The target is a putative restriction endonuclease domain-containing protein from Cyanobacteriota: MAIAKQIQLSEEFILPPDEIESDEPEFESSLHLQQIILLLQCLEWLWQDRNDFFAAGNLSVYYIYNSPEQPTKLRDFCGPDFFVVLNTVRKNRKSWMVWREGGKYPNLIVEILCDSTAKVDRTEKKQLYQDVFRLPDYYFDPVTLEFAGFTLVSGQYQLLQPNEQGLLWSEQLKLYLGVYESQLRYFTSEGELVPTPEEFAKQAQSQLDEAQQLELERQEKIRTTRSKTTQSTIKSVRRRTKSLNVK

The starting design is a 73-residue helical minibinder: MSRREEAMRLLSSQLLRMFRRMIRRFGRRAGELWREGVRLFEEGRYDELRRYILRVNPESIAREAFRRFRRRR

Modelled complex:
């Protein structure tokens, strides 16, 4: 049998088998995927000239930890919805294996809550992130718009306090995170929305439109000035001619 | 390849990976959806791929199936 040859095919290009088709479609909130994509695309766009980070959506993190009940090291994994690793090579990976990445853990995690995982995400993952990963984490519910962030103070999570705009600072990203138009978004240290590529393109088009309007106004001003100069010249010639005839 | 194009490729590869997981729920249509996503990626059409992925969603497909079921005449 050619099982090994079937495994040679990249998992990225293996078609889903028809026999797994459900009698009833299973539905996941598209808000979950949309929010992960939004976090990825905005950061990747903002940092497009950097090569010293890795941002990932829905990617497994494999790690090693010591259980209090078991003295030997254990290998385990979790699937954060979104994470960023700083000071690393910008390249794609099939997973983040801490022992293959120089012992590095993600620098921050954002969890996008859904009905099926909301309690588990807030309780079990929060404990893991506090005790083993030791990183700030953020939780966002795209249905209720609930948003919270936690940072470590002496090994214990402390709730981050928002600024006057309701934004939470990330020291790791040097960006604010906050809710805008029912989505979780990044903001600059100055409080300005980090745009999507589409929003950036719209801003560029609006600037072009404004520049074109200013040019039309400049042309109208030149035409008006030219008309006044011509009329002033005609008056001057008439006055000069009248003066000469007097004599 | 420019840095901007390299960044778009890295992003798009992740989007395509997540797309593969999402479309498994669409049964027989999954193969069609996957091939189109891969085609856009391999052709370097990254903006179109992102827009395509965002248009293909479970709620839209469920609403279409539900509309057909409700048509009883």
């Amino acid at each position: 049998m050619a099982i090994a040859k079937q495994i040679q095919l990249s998992e990225e290009f293996i078609l889903p088998p028809d026999e797994i088709e459900s009698d009833e479609p299973e539905f996941e909130s598209s808000l979950h995927l949309q929010q992960i994509i939004l976090l990825l695309q905005c950061l990747e766009w903002l940092w497009q000239d950097r090569n010293d980070f890795f941002a990932a959506g829905n990617l497994s993190v494999y790690y090693i930890y010591n259980s209090p009940e078991q003295p030997t090291k254990l290998r385990d994994f979790c699937g954060p919805d979104f994470f960023v690793v700083l000071n690393t090579v910008r390249k794609n990976r099939k997973s983040w294996m801490v022992w293959r990445e120089g012992g590095k853990y993600p620098n921050l995690i954002v969890e996008i809550l859904c009905d099926s995982t909301a309690k588990v995400d807030r309780t079990e993952k929060k404990q893991l992130y506090q005790d083993v990963f030791r990183l700030p984490d953020y939780y966002f519910d795209p249905v209720t718009l609930e948003f919270a962030g936690f940072t470590l103070v002496s090994g214990q999570y402390q709730l981050l306090q928002p600024n006057e705009q309701g934004l939470l600072w990330s020291e790791q990203l040097k960006l604010y995170l906050g809710v805008y138009e029912s989505q979780l978004r990044y903001f600059t240290s100055e409080g300005e929305l980090v745009p999507t590529p589409e929003e950036f393109a719209k801003q560029a088009q609006s600037q072009l439109d404004e520049a074109q309007q200013l040019e039309l106004e400049r042309q109208e001003k030149i035409r008006t000035t030219r008309s006044k100069t011509t009329q002033s010249t005609i008056k001057s010639v008439r006055r000069r001619t009248k003066s000469l005839n007097v004599k | 390849m420019s840095r901007r194009e390299e960044a778009m490729r890295l992003l798009s590869s992740q989007l395509l990976r997540m797309f593969r997981r999402m479309i498994r729920r669409f049964g027989r249509r999954a193969g069609e959806l996957w091939r189109e996503g891969v085609r856009l990626f391999e052709e370097g059409r990254y903006d179109e791929l992102r827009r395509y992925i965002l248009r293909v969603n479970p709620e839209s497909i469920a609403r279409e199936a539900f509309r057909r079921f409700r048509r009883r005449r």

The binder's first helix makes most of the contacts. Its Leu11, Leu15, Met18 and Met22 lie along the target helix running from Ser30 to Glu44, while its Gln14 and Arg17 hydrogen-bond to target backbone around Gly57. The binder's third helix adds Leu54 against target Ile37, and a salt bridge from Arg50 to target Glu198. All structures and binding changes here are computed, not measured.

## Round 1: L10M, L54R, E59A

This set of edits is likely a large setback. Binder Leu10 normally rests on the target's Arg90–Asn92 loop, Leu54 on Gln34 and Ile37, and Glu59 on Ser29. The variant has no reliable pose. A charge beside greasy Ile37 could be costly, but no edit is isolated.

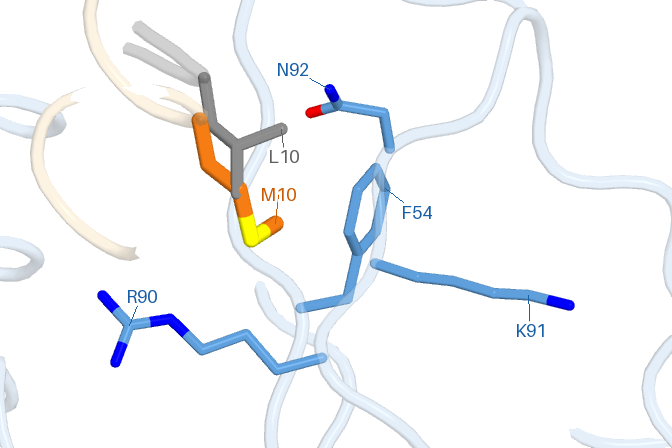
L10M beside target Phe54 and Arg90–Asn92, with the old side chain gray, the new one orange and target residues blue. These views use one predicted model apiece and draw its polar contacts as dashes; the text goes by what most predictions agree on, which may be fewer bonds.

## Round 2: N57D

With N57D introduced, predicted affinity holds steady, and the edit is not kept. The pose shifts, but aspartate, like asparagine, only grazes target Ser30, which may be why the charge matters little.

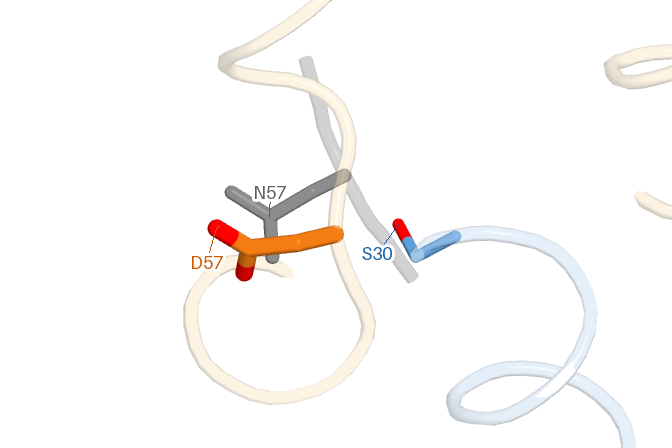
N57D near target Ser30, with the old binder laid onto the new pose.

## Round 3: L10Q, R17N, A62V

These edits are predicted to make a much worse binder. No dependable pose emerges. Binder Ala62 has no steady contact to lose, but glutamine makes Leu10's packing site polar, and asparagine may be too short to replace Arg17's bonds to target Gly57 and Asn58. Their shares cannot be separated.

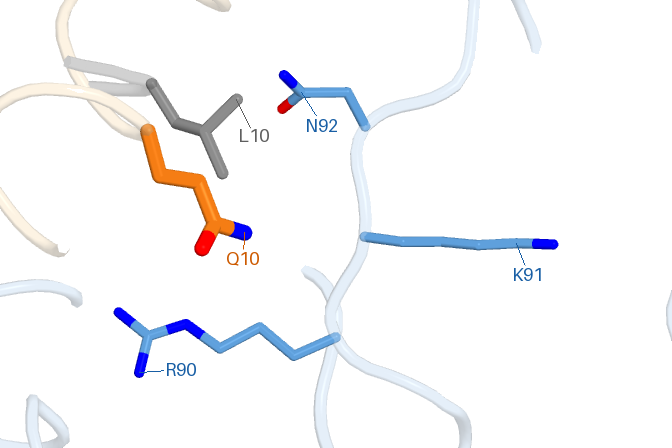
L10Q beside target Arg90, Lys91 and Asn92.

## Round 4: R17E

Relative to the working design, R17E is predicted to bind far worse. Glutamate cannot donate arginine's hydrogen bonds to the backbone of target Gly57 and Asn58. It pairs with target Lys94 in a shifted pose, while binder Met18 and Arg21 lose Asn58 and binder Asp47 nears the like-charged target Glu198. Arg17 appears to hold the helix in register.

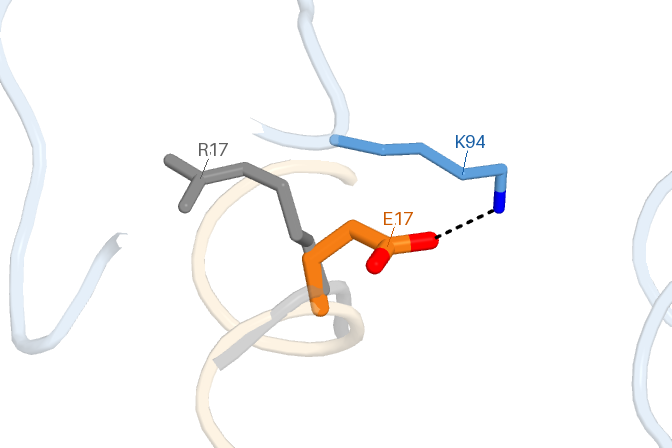
R17E and target Lys94, with the old binder laid onto the new pose.

## Round 5: R4I, R25K, R51M

This combination is likely a major setback. It replaces binder arginines that pack on target Trp45 and Glu26 and brush Glu198, respectively, and leaves the pose uncertain. Losing positive charge against an acidic surface may contribute, though the cause is unresolved.

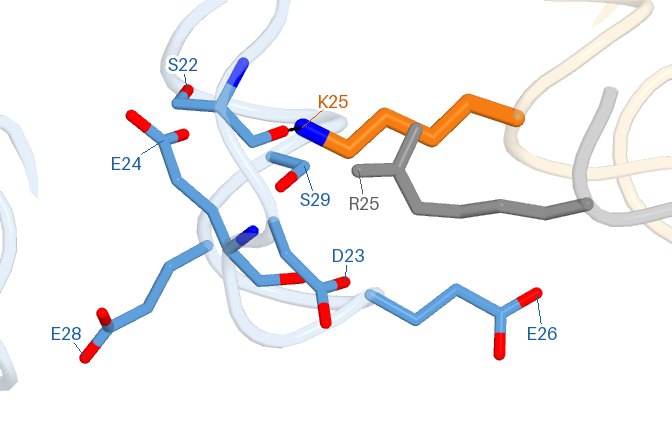
R25K by target Asp23, Glu24, Glu26, Glu28 and Ser29.

## Round 6: P58V

With P58V introduced, predicted affinity rises, and the variant becomes the working design. Proline packs on target Phe27, whereas valine barely reaches Gln34, so the benefit is probably indirect. Valine restores a backbone NH and may let the third helix settle differently. In the shifted pose, binder Asn57 bonds to target Ser30's backbone, Ile61 packs on Ser30 and Met8 meets target Trp45, although Leu10 loses its backbone bond to Asn92.

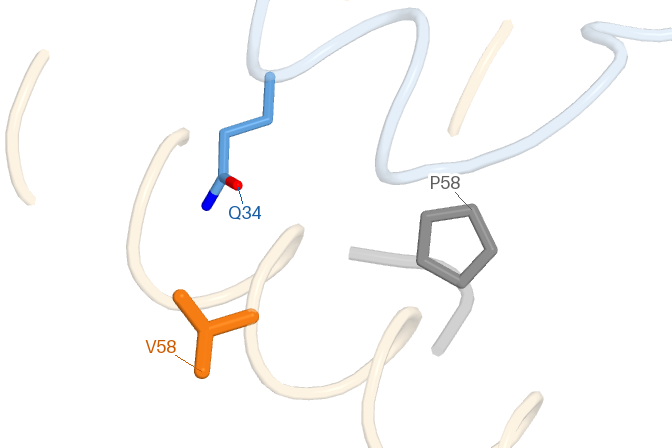
P58V near target Gln34, with the old binder laid onto the new pose.

## Round 7: R21K, I23V, S60A

Together these are expected to give a better binder, and all are carried forward. Lysine gives up Arg21's hydrogen bond to target Asn58, position 23 stays out of contact, and position 60 still just skims Ser30. Binder Ile61 gains packing on target Gln34. Alanine's preference for helices might help, but the contacts do not clearly explain the gain.

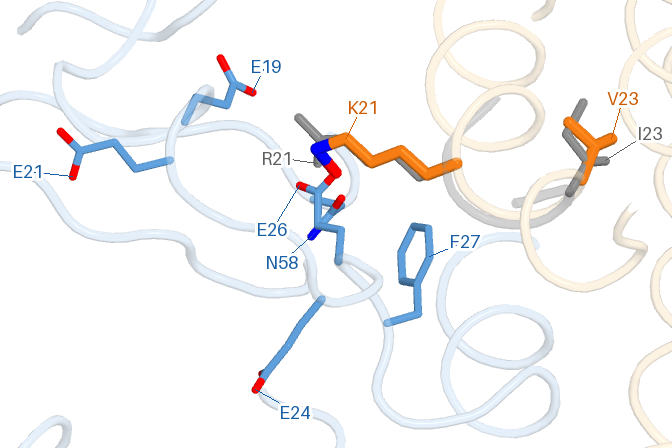
R21K and I23V, with target Glu26, Phe27, Asn58 and nearby glutamates.

## Round 8: R4E

Relative to the working design, R4E is predicted to bind about the same and is set aside. Binder Arg4 now hydrogen-bonds to target Gln48, which glutamate hardly touches. New bonds from binder Leu10 to target Asn92 and from Asn57 to Gln34 may compensate.

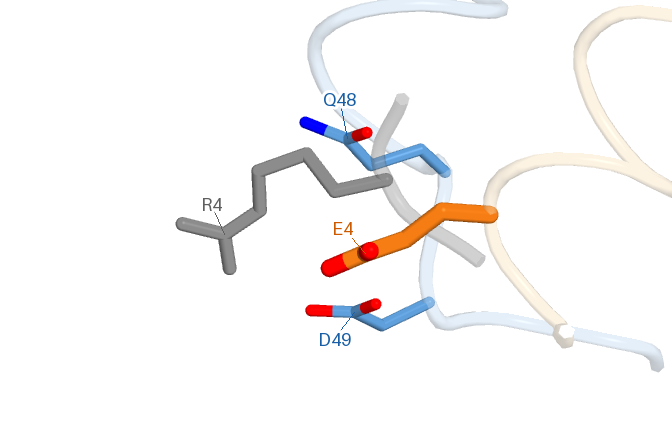
R4E beside target Gln48 and Asp49.

## Round 9: L10F

L10F is likely a wash, so leucine stays. The ring retains the packing on target Arg90–Asn92 and extends to Glu44 and Phe54. However, binder Gln14 loses its bond to target Gly57, and Arg50 its bond to Gln41, perhaps cancelling the benefit.

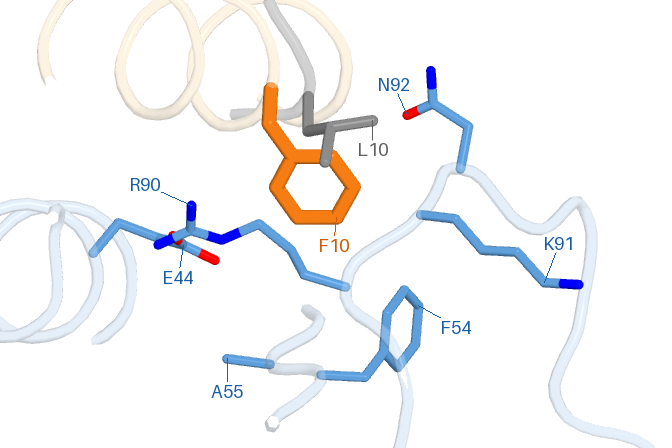
L10F among target Glu44, Phe54, Ala55 and Arg90–Asn92.

## Round 10: R4Y, M18L, N57H

With these edits introduced, predicted affinity falls sharply. Tyrosine and histidine find packing but give up hydrogen bonds to target Gln48 and Ser30. Binder Met18 spans target Phe27, Leu33, Gly57 and Asn58, whereas shorter, branched leucine keeps only Phe27. Binder Ile61 also loses target Leu31 and Gln34. Poorer filling at position 18 is a plausible cause, untested alone.

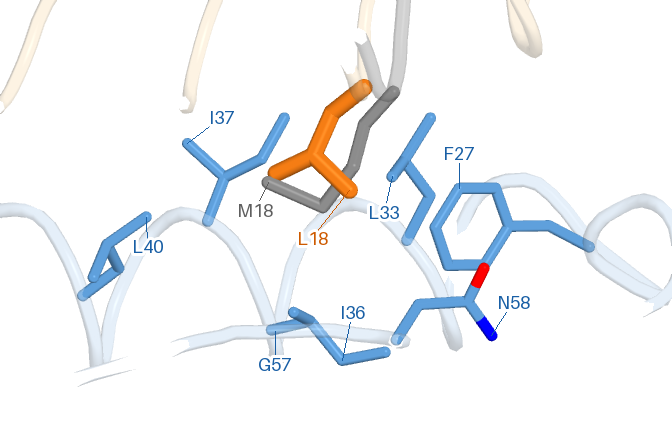
M18L among target Phe27, Leu33, Ile36, Ile37, Leu40, Gly57 and Asn58.

## Round 11: E64L

E64L is expected to make a worse binder. In the working design, Glu64 hydrogen-bonds to both the backbone and side chain of target Ser30, at the start of a helix, where a carboxylate is well suited. Leucine cannot do this and moves to target Asp23, Glu26 and Phe27 as the pose shifts. New salt bridges from binder Arg68 and Arg71 to target Glu24 and Asp23 evidently do not make up for it.

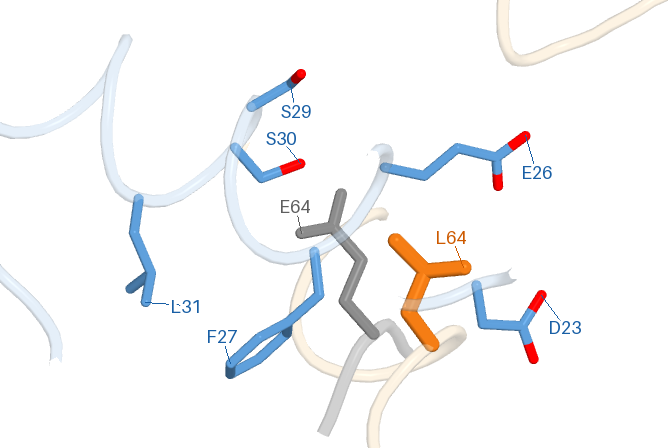
E64L with target Asp23, Glu26, Phe27 and Ser29–Leu31.

## Round 12: R4I

Relative to the working design, R4I is predicted to bind worse. Isoleucine drops the bond to target Gln48, while binder Gln14 loses packing on target Ala56 and Arg50 leaves Gln41. Glutamate drops the same Gln48 bond at no net cost, so the trouble may be a branched, greasy side chain at a polar edge.

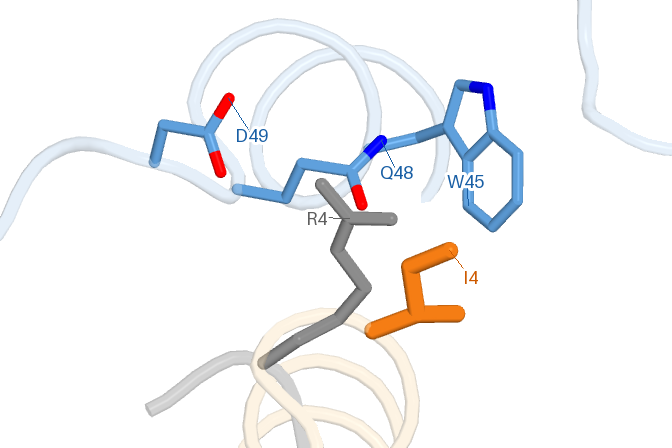
R4I near target Trp45, Gln48 and Asp49.

## Round 13: M22F

M22F is likely a wash and is not adopted. Phenylalanine keeps methionine's contact with target Leu33 and adds Ser30. Binder Asn57 gains packing on target Gln34, while Arg4 loses its Gln48 bond. The site seems to have room for a ring without rewarding it.

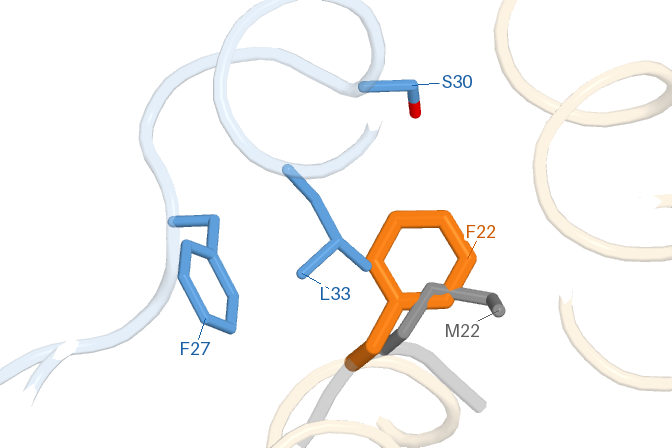
M22F beside target Phe27, Ser30 and Leu33.

## Round 14: R25L

With R25L introduced, predicted affinity drops steeply. Binder Arg25 bonds to the backbone of target Phe27 and lies against Ser29. Leucine cannot make that bond and may sit poorly by this acidic loop, though without a trustworthy pose the reason is uncertain.

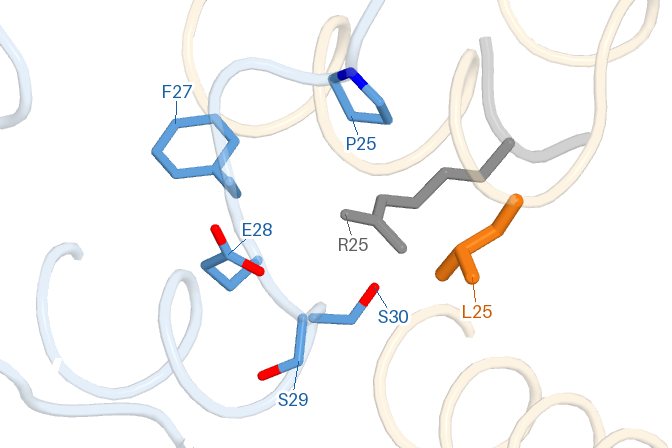
R25L near target Pro25 and Phe27–Ser30, with the variant laid onto the earlier design's pose.

## Round 15: M22A, R25G, A60E

These edits probably amount to a neutral change and are not kept. Alanine barely meets target Phe27 and Leu33, and glycine makes no steady contact. Glu60 packs on target Ser30, and binder Leu10 regains its backbone bond to Asn92. Arg25 is therefore dispensable in this setting: either the other changes compensate, or leucine's greasy bulk is the larger problem in round 14.

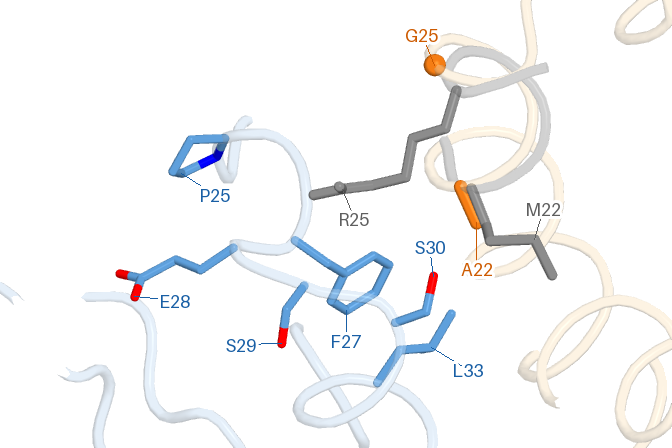
R25G and M22A beside target Pro25, Phe27–Ser30 and Leu33.

## The best design

The best design comes from round 7 and carries P58V, R21K, I23V and S60A. It is predicted to bind better than the start, with a confidently modelled interface: MSRREEAMRLLSSQLLRMFRKMVRRFGRRAGELWREGVRLFEEGRYDELRRYILRVNVEAIAREAFRRFRRRR

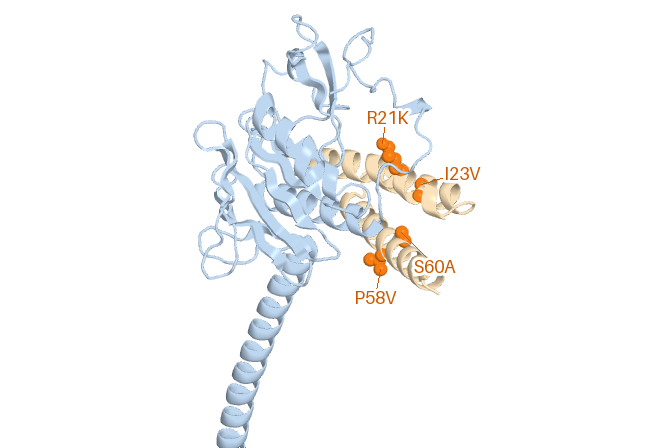
The final complex, with the target pale blue, the binder pale orange and side chains that differ from the start as orange spheres.

## What the target wants

The predictions favor a hydrophobic stripe held in place by polar anchors. Binder Leu11, Leu15, Met18 and Leu54 cover target Leu33, Ile37 and Leu40, though none is tested alone. Position 10 accepts leucine or phenylalanine, and extra bulk there or at 22 brings no expected gain.

The best-supported anchors are a long hydrogen-bond donor, Arg17, for the target's Gly57–Asn58 backbone, and an acceptor, Glu64, for target Ser30. Binder Gln14 and Arg50 add polar contacts that are not probed directly. Valine is favored over proline at 58, with Lys21, Val23 and Ala60 supported only as a group.

The predictions argue against an acid at 17 and against aliphatic replacements at the polar sites, namely isoleucine at 4 and leucine at 25 or 64. They also suggest that new salt bridges are a poor trade for the anchoring hydrogen bonds at 17 and 64.